# Binding a Nocardia deazaflavin-dependent oxidoreductase

The target, a member of the nitroreductase family: MRAYRWSKGRVGGRLVGCPDARILLLDHVGAKSGVRRTSPLVYIEDGDMVAVAASKAGQPNHPAWFHNLTARPDTTIQLGPETRPVRARVASDAERERLWPKLVAVFPDFEFYQQQAGDRTIPVVILDRR

The starting binder, an 82-residue miniprotein: DNFSDIKINLPPSNPTPEIEKLRKDLVKLAKKKPPKKPELVDDGVFMDVFEYEGKKYLVWLPLLKEKKGFKWHLGGIAELDN

Modelled complex:
Amino acid sequence: MRAYRWSKGRVGGRLVGCPDARILLLDHVGAKSGVRRTSPLVYIEDGDMVAVAASKAGQPNHPAWFHNLTARPDTTIQLGPETRPVRARVASDAERERLWPKLVAVFPDFEFYQQQAGDRTIPVVILDRR
Amino acid sequence: DNFSDIKINLPPSNPTPEIEKLRKDLVKLAKKKPPKKPELVDDGVFMDVFEYEGKKYLVWLPLLKEKKGFKWHLGGIAELDN
């Protein structure tokens, strides 16, 4: 059995069909179960800031990792060859206004997902280096 | 939910016929390796690495709510380096 957590040193894992979209792996812990999990997410960098979207492909509810990071915001990400300790926070409205267009620029399907999410405004989560 | 019925409806930006074939073929490989404990994927994502034509791909399959129950979808594919 192959582990799905790897180093992506040279390329950092590019989304097939969308070469501007790169993938990080986010570690998180189930808020109720305590089970460690890993989720692949499209991300952007904005200076030292890393940002991701809690899109869940446009579903009406937030993904489990969003709730798990609310409960336990200190975690790690795999970003290419780097395992980076981070602290998650929800982007303010002003931060989201600035960051959401950048997320859409690398992965235009986020616009479609926001339409599919209905009343749910897809949160942007910032992963600060700690 | 039925892991043998994986929807490939989520759009990637600007898919070519070659990319659509790759998506379908990787889903076919994933169908041979269903999760043994569906409750362990209750965060909604099955994820694994598959080798296809000499390359390695990270494939993830969210379990998403639809009008009538939950269905597995192809969420995405990332090409990995060696």
């Amino acid at each position: 059995m192959r582990a799905y957590r790897w180093s992506k040193g040279r390329v950092g894992g590019r989304l097939v069909g969308c070469p501007d979209a790169r993938i990080l792996l986010l570690d998180h812990v189930g808020a109720k179960s305590g089970v460690r999990r890993t989720s692949p997410l499209v991300y952007i960098e904005d200076g030292d800031m890393v940002a991701v979207a809690a899109s869940k492909a446009g579903q009406p509810n937030h993904p489990a990792w969003f709730h798990n990071l609310t409960a336990r915001p200190d975690t790690t990400i795999q970003l290419g060859p780097e395992t980076r300790p981070v602290r998650a926070r929800v982007a303010s409205d002003a931060e989201r206004e600035r960051l959401w267009p950048k997320l859409v620029a690398v992965f235009p399907d986020f616009e479609f997902y926001q339409q599919q999410a209905g009343d749910r405004t897809i949160p942007v989560v910032i992963l600060d280096r700690r | 939910d039925n892991f043998s019925d994986i929807k490939i409806n989520l759009p990637p930006s600007n898919p070519t016929p070659e990319i659509e074939k790759l998506r379908k073929d990787l889903v076919k490989l994933a169908k041979k390796k269903p999760p043994k404990k569906p409750e362990l994927v209750d965060d909604g994502v099955f994820m694994d690495v598959f080798e296809y034509e000499g390359k390695k791909y990270l494939v993830w399959l969210p379990l998403l709510k639809e009008k009538k129950g939950f269905k597995w979808h192809l969420g995405g594919i990332a090409e990995l380096d060696n």

At the outset, the binder's first helix and its strands gather around the target's G13–V16 loop, with binder I77 and E79 pairing backbone to backbone with target V16 and R14. One binder loop reaches target D109 and F112, and another passes target R37.

All structures here are predicted, and every verdict on binding is computed from them rather than measured. Edits are always in the binder. Each mutant is compared with the working design, the best so far, which stays unchanged unless a mutant beats it.

## The strands and first helix

Q: L64, in strand 2, rests against target K56 and Q59. Would L64→V hurt binding?

A: No, likely no real effect. The shorter valine only grazes target Q59, suggesting that leucine's reach adds little.

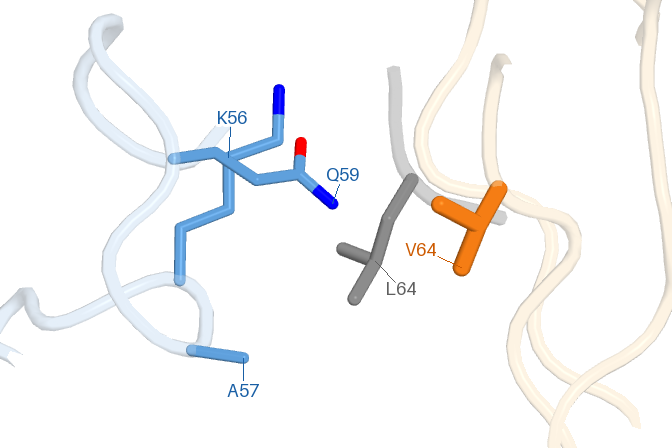
L64→V near target K56, A57 and Q59, with the old side chain gray, the new one orange and target residues blue. Each close-up shows one of several predicted models, with close polar atoms joined by dashes; the discussion ignores those that don't recur across predictions.

Q: Helix residue L22 touches target V16, while strand residues V49 and A78 touch target Y4/W6 and G13, respectively. How does L22→F + V49→A + A78→G rate?

A: Very harmful, most likely. No reliable bound arrangement emerges. Crowding in the helix or lost strand packing could be responsible, but the edits cannot be separated.

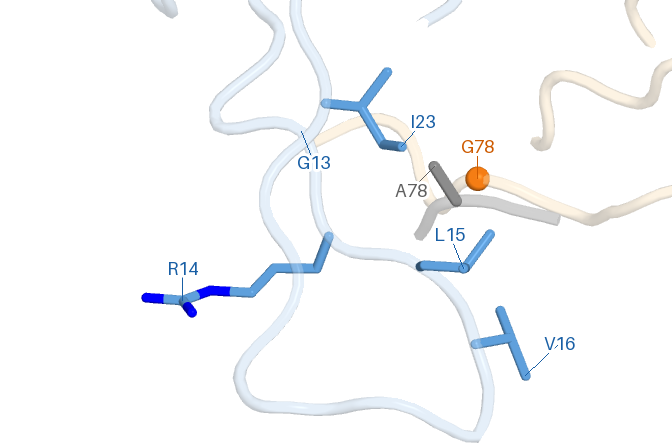
A78→G beside target G13–V16 and I23.

Q: M47, in strand 1, lies against target Y4, T38 and P40. Does M47→I show enhanced affinity?

A: No, predicted affinity is comparable. Isoleucine keeps target Y4 and P40, loses T38 and adds a backbone hydrogen bond to Y4. Either hydrophobic side chain seems adequate.

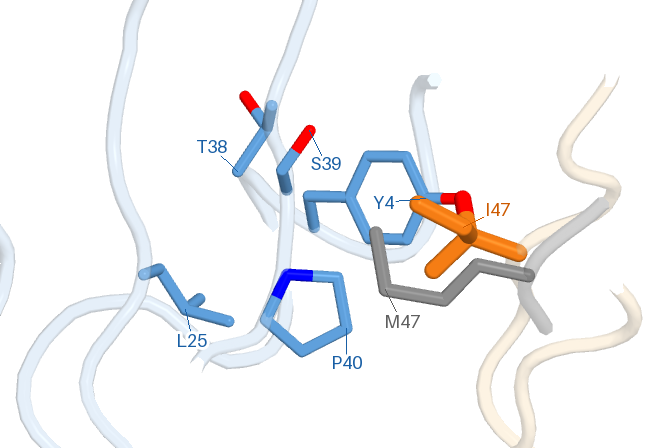
M47→I among target Y4, L25, T38, S39 and P40.

Q: L22 touches target V16. In strand 2, K56 has no lasting partner and K65 makes a backbone hydrogen bond to target Q59. Would L22→Y + K56→R + K65→M hurt?

A: Yes, it's predicted to hurt badly, and the binder's placement becomes uncertain. Both mutants with a ring at position 22 fare this way, hinting at limited room, though each carries other edits.

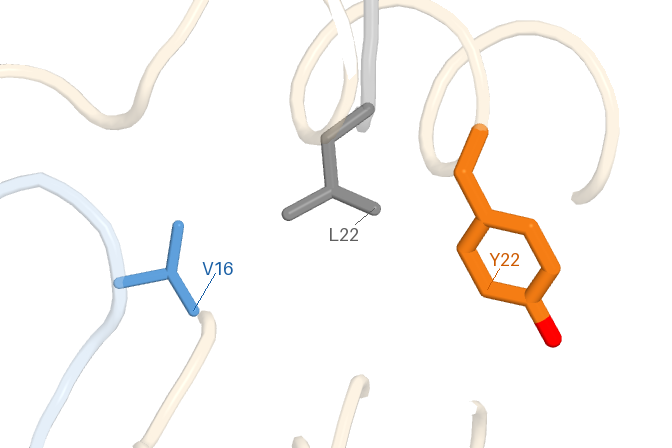
L22→Y near target V16, with the mutant laid onto the earlier design's pose.

## The binder's loops

Q: P12 grazes target V16 and D109, L40 makes a backbone hydrogen bond to target R37, and L80 touches target K8. How does P12→R + L40→A + L80→I rate?

A: Neutral, most likely. The arginine meets target D109 and F112, the alanine loses contact, and the isoleucine moves to target V11. Gains and losses may cancel.

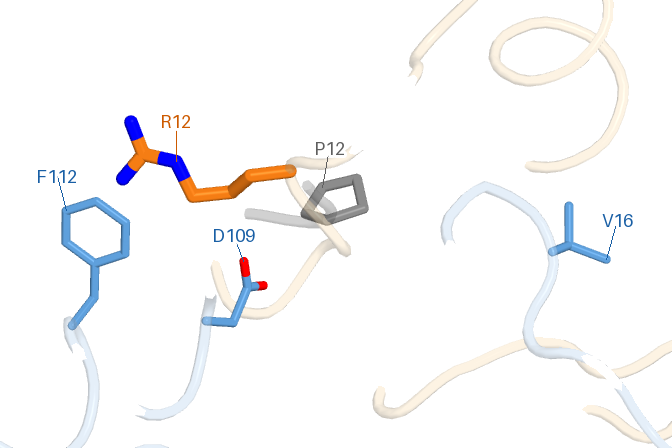
P12→R beside target V16, D109 and F112.

Q: Does L40→I, at that backbone link to target R37, enhance affinity?

A: No, the prediction is comparable. The link disappears, as does binder K65's bond to target Q59, so neither looks essential.

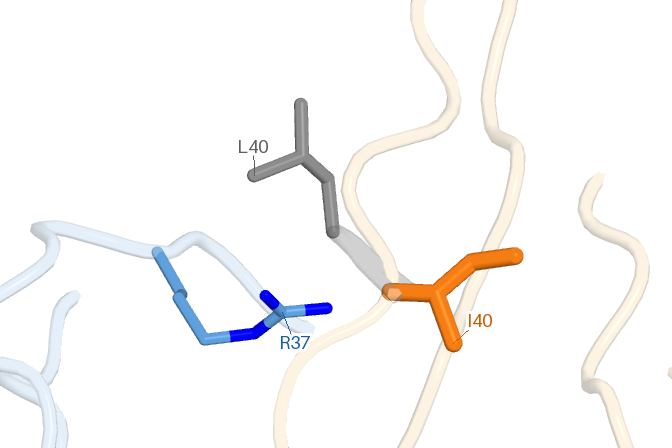
L40→I near target R37.

Q: Loop residue V41 only brushes target R37. Would V41→E hurt?

A: No, it should help, actually, and this mutant becomes the working design. The glutamate forms a salt bridge with target R37. Binder E39 also pairs with that arginine, and binder D42 with target K56. An acid probably suits this positively charged patch better than valine does.

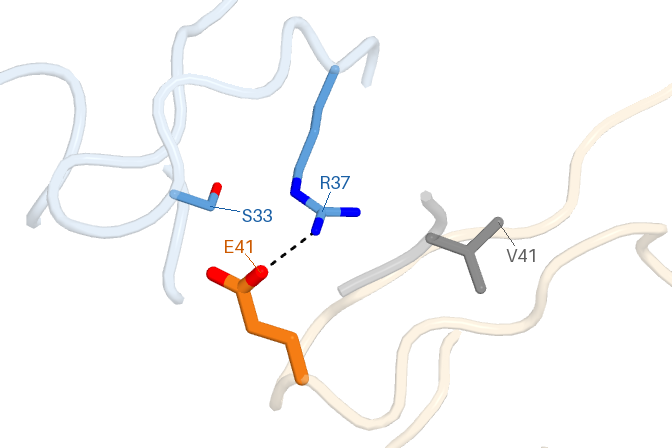
V41→E beside target S33 and R37, with the old binder laid onto the new pose.

Q: Loop residues L10 and D81 touch target A57 and V11, respectively. D43, in strand 1, sits against target P63 and A64 and hydrogen-bonds to the latter's backbone. How does L10→M + D43→M + D81→Y rate?

A: Harmful, most likely. The tyrosine reaches target G12–R14, but M10 leaves target A57 and M43 trades its hydrogen bond for contact with target K56. Binder E41 loses its salt bridge. These lost polar contacts may outweigh the new packing.

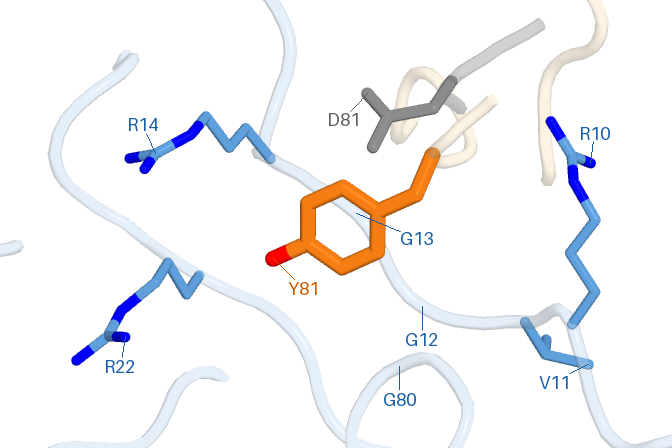
D81→Y beside target R10–R14, R22 and G80.

Q: Loop residue E39 forms a salt bridge with target R37. Does E39→Q enhance affinity?

A: No, it is expected to be comparable. Uncharged glutamine hardly reaches the arginine, so this bridge seems dispensable with binder E41 present.

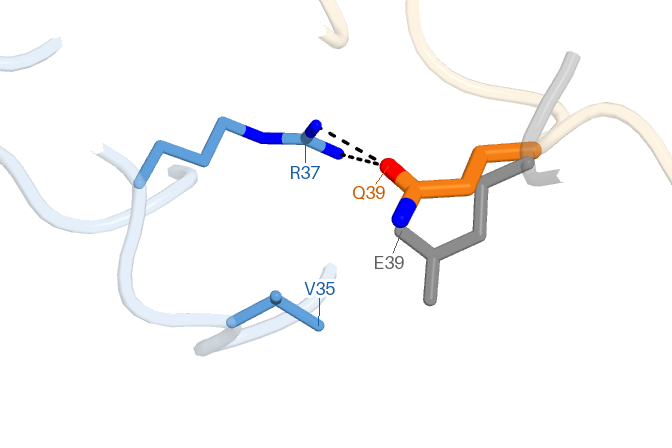
E39→Q near target V35 and R37.

Q: Would E39→D, shortening the same partner of target R37, hurt?

A: No, likely no real effect. Aspartate keeps the bridge, while binder E41 gains contacts with target G30 and K32 and binder D42 loses target K56. Position 39 appears permissive.

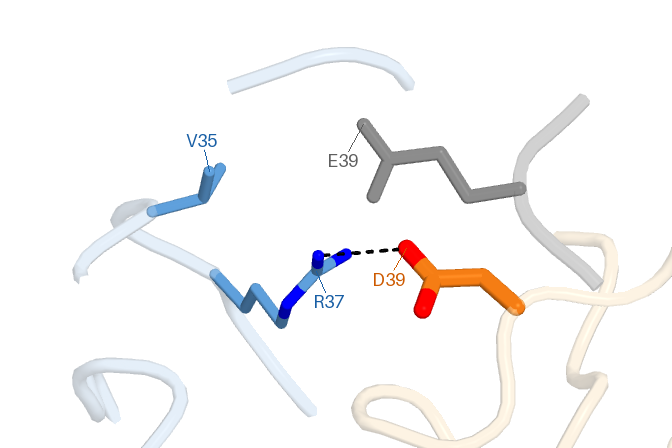
E39→D near target V35 and R37.

## Around target A64 and V16

Q: D43 sits against target P63 and hydrogen-bonds to the backbone of target A64. How does D43→L rate?

A: Harmful, most likely. The binder shifts, leaving the leucine with a backbone hydrogen bond to target R37, and binder E39, E41 and D42 lose their salt bridges. Leucine's side chain cannot hydrogen-bond, which suggests that aspartate helps hold the acidic loop in place.

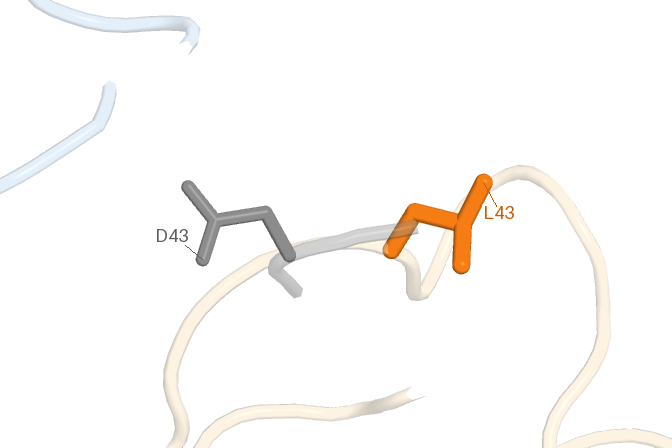
D43→L, with the old binder laid onto the new pose and no target residue close enough to draw.

Q: Loop residue S13 hydrogen-bonds to target D109, helix residue I19 touches target V16, and W60 in strand 2 covers target L15, I23 and P40. Does S13→T + I19→T + W60→F enhance affinity?

A: No, predicted affinity is diminished. T13 keeps a hydrogen bond to target D109 and T19 still touches target V16, but the smaller ring loses target I23. Thinner hydrophobic packing is a plausible cause, though no edit is isolated.

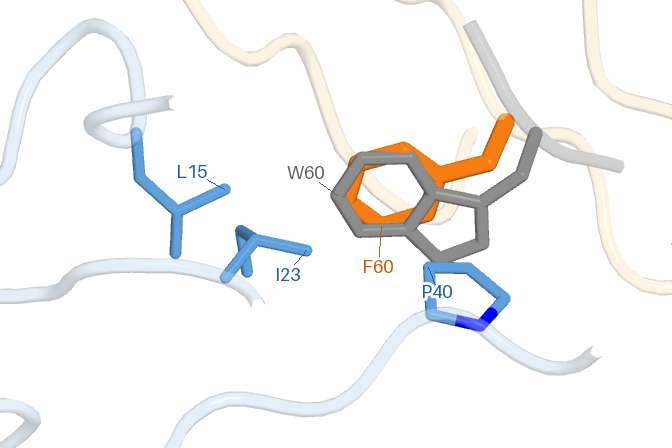
W60→F against target L15, I23 and P40.

Q: I19 leans on target V16. Would I19→S hurt?

A: Yes, it's predicted to hurt. Serine only skims target V16 and G17, and binder A78 loses target G13. A small polar side chain probably covers the valine poorly.

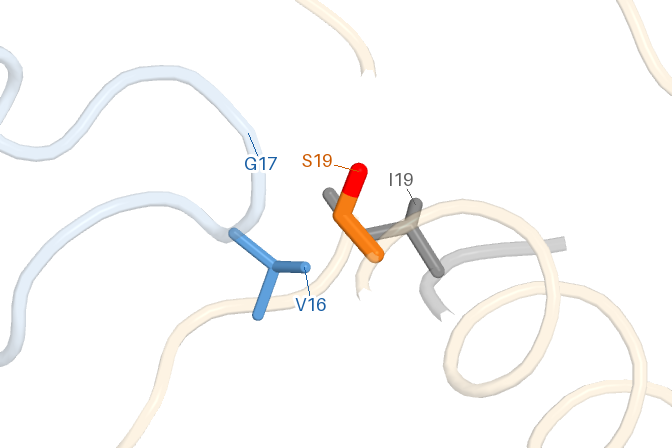
I19→S near target V16 and G17.

Q: P12 grazes target D109, S13 hydrogen-bonds to it, and D43 holds target P63 and A64. How does P12→A + S13→N + D43→Y rate?

A: Harmful, most likely. The alanine gains a backbone bond to target D109, but the asparagine loses serine's bonds. The tyrosine lies against target R37 and A64 without aspartate's hydrogen bond. Either loss could contribute.

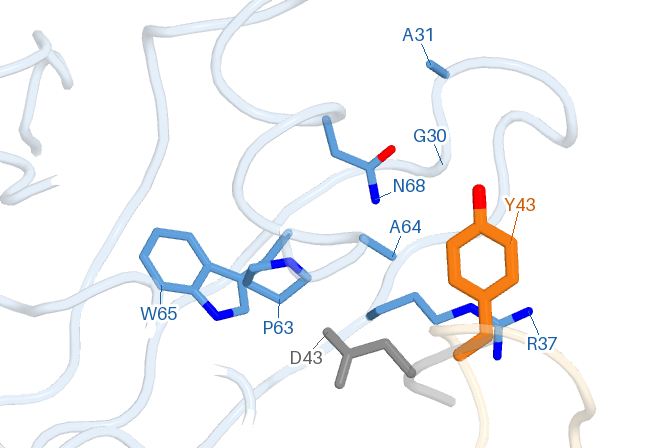
D43→Y among target R37, P63, A64, W65 and N68.

Q: Does I19→L, again at the contact with target V16, enhance affinity?

A: No, the modelled result is comparable. Leucine covers target V16 and G17. Alongside serine's result, this suggests that hydrophobic bulk matters more than exact shape.

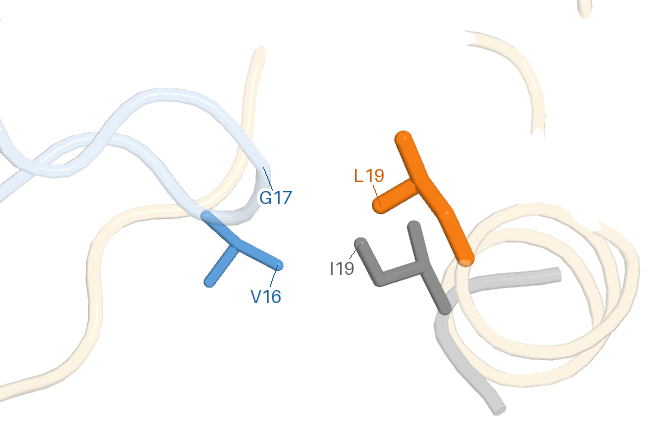
I19→L against target V16 and G17.

## The loops and neighboring strands

Q: L10 touches target A57, E41 pairs with target R37, and V45 in strand 1 brushes target T38–P40. Would L10→P + E41→D + V45→N hurt?

A: Yes, it's predicted to hurt. The binder shifts, and its positions 10 and 45 lose contact. D41 touches target R37 and hydrogen-bonds to target S39 but forms no salt bridge. Aspartate may be too short, although the other edits cloud that reading.

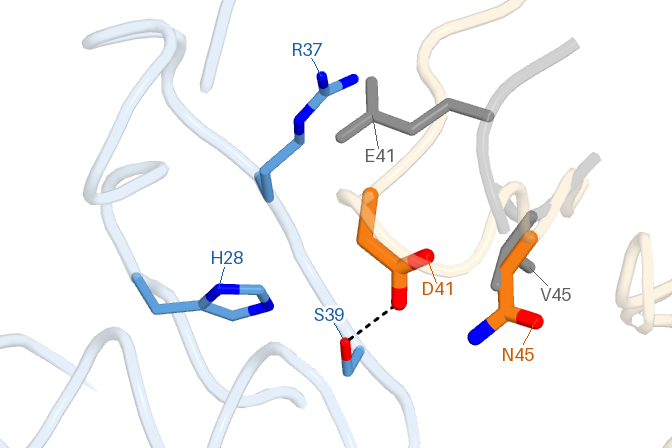
E41→D + V45→N near target H28, R37 and S39, with the old binder laid onto the new pose.

Q: L10 touches target A57, G44 in strand 1 grazes target R37, and D81 touches target V11. How does L10→N + G44→A + D81→E rate?

A: Beneficial, most likely, and this mutant becomes the working design. The asparagine has no lasting partner, while the other two positions keep their contacts. Binder P12 now settles against target D109, F112 and Y113. That packing may explain the gain, but no single edit can claim it.

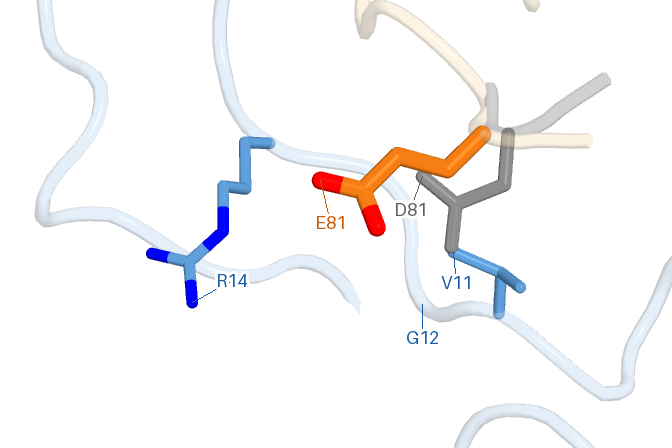
D81→E beside target V11, G12 and R14.

Q: L29 in the helix, L40 in a loop and L61 in strand 2 have no lasting target contacts. Does L29→K + L40→K + L61→P enhance affinity?

A: No, predicted affinity is greatly diminished. The new residues make no lasting contacts either, but the binder shifts: its E41 loses target R37 and its P12 loses target Y113. The cause may be indirect, through altered charge or shape.

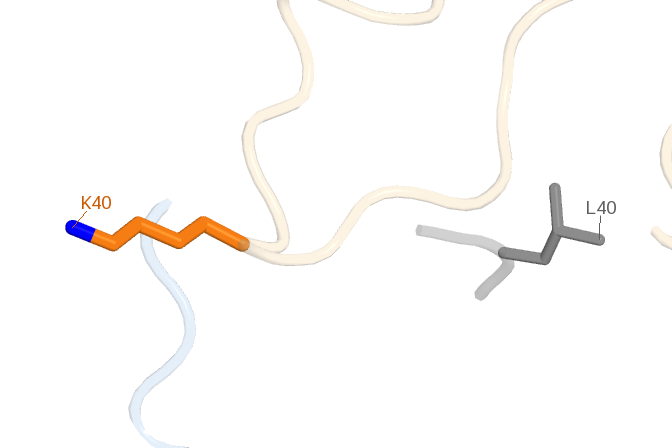
L40→K, with the old binder laid onto the new pose and no target residue close enough to draw.

Q: Would L61→P alone, at that strand position without a target partner, hurt?

A: Yes, it's predicted to hurt badly. The proline stays off the target, yet binder P12 loses target F112 and Y113, and binder S13 loses a hydrogen bond to target D109. Proline lacks a backbone NH and probably distorts the strand carrying binder W60. This edit could account for the previous result without either lysine.

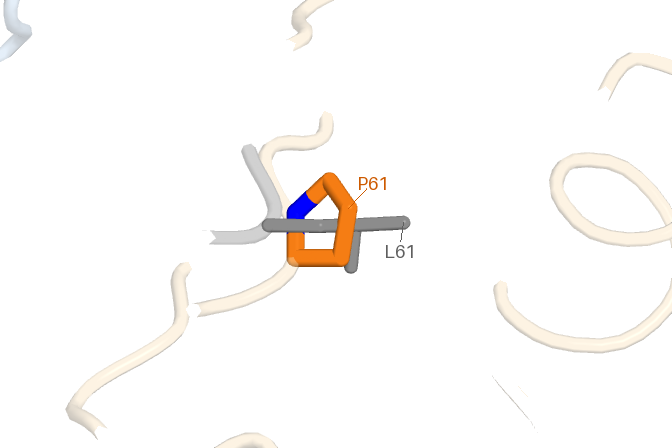
L61→P, with no target residue close enough to draw.

## The whole interface

The best design carries V41→E and L10→N + G44→A + D81→E. It is predicted to bind far better than the start, with a confidently modelled interface.

Its sequence: DNFSDIKINNPPSNPTPEIEKLRKDLVKLAKKKPPKKPELEDDAVFMDVFEYEGKKYLVWLPLLKEKKGFKWHLGGIAELEN

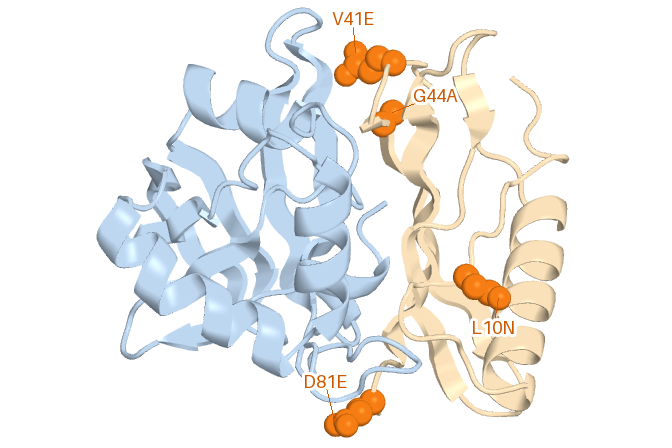
The final complex, with the target pale blue, the binder pale orange and side chains that differ from the start as orange spheres.

The predictions favor hydrophobic cover for target V16, with isoleucine or leucine at binder position 19, supported by binder L22 and Y57. Binder W60 spans target L15, I23 and P40, and position 47 accepts methionine or isoleucine. Binder I77 and E79 retain their backbone pairing, and the binder's P12–S13 loop supplies packing and hydrogen bonds around target D109.

On the polar side, they favor glutamate at binder position 41 facing target R37, and aspartate at 43 bonding to the backbone of target A64. Binder positions 39, 40 and 64 tolerate conservative edits.

They disfavor serine at binder position 19, hydrophobic replacements at 43 and, most clearly, proline at 61. Aromatic residues at binder position 22 and phenylalanine at 60 also warrant caution, though these appear only alongside other edits.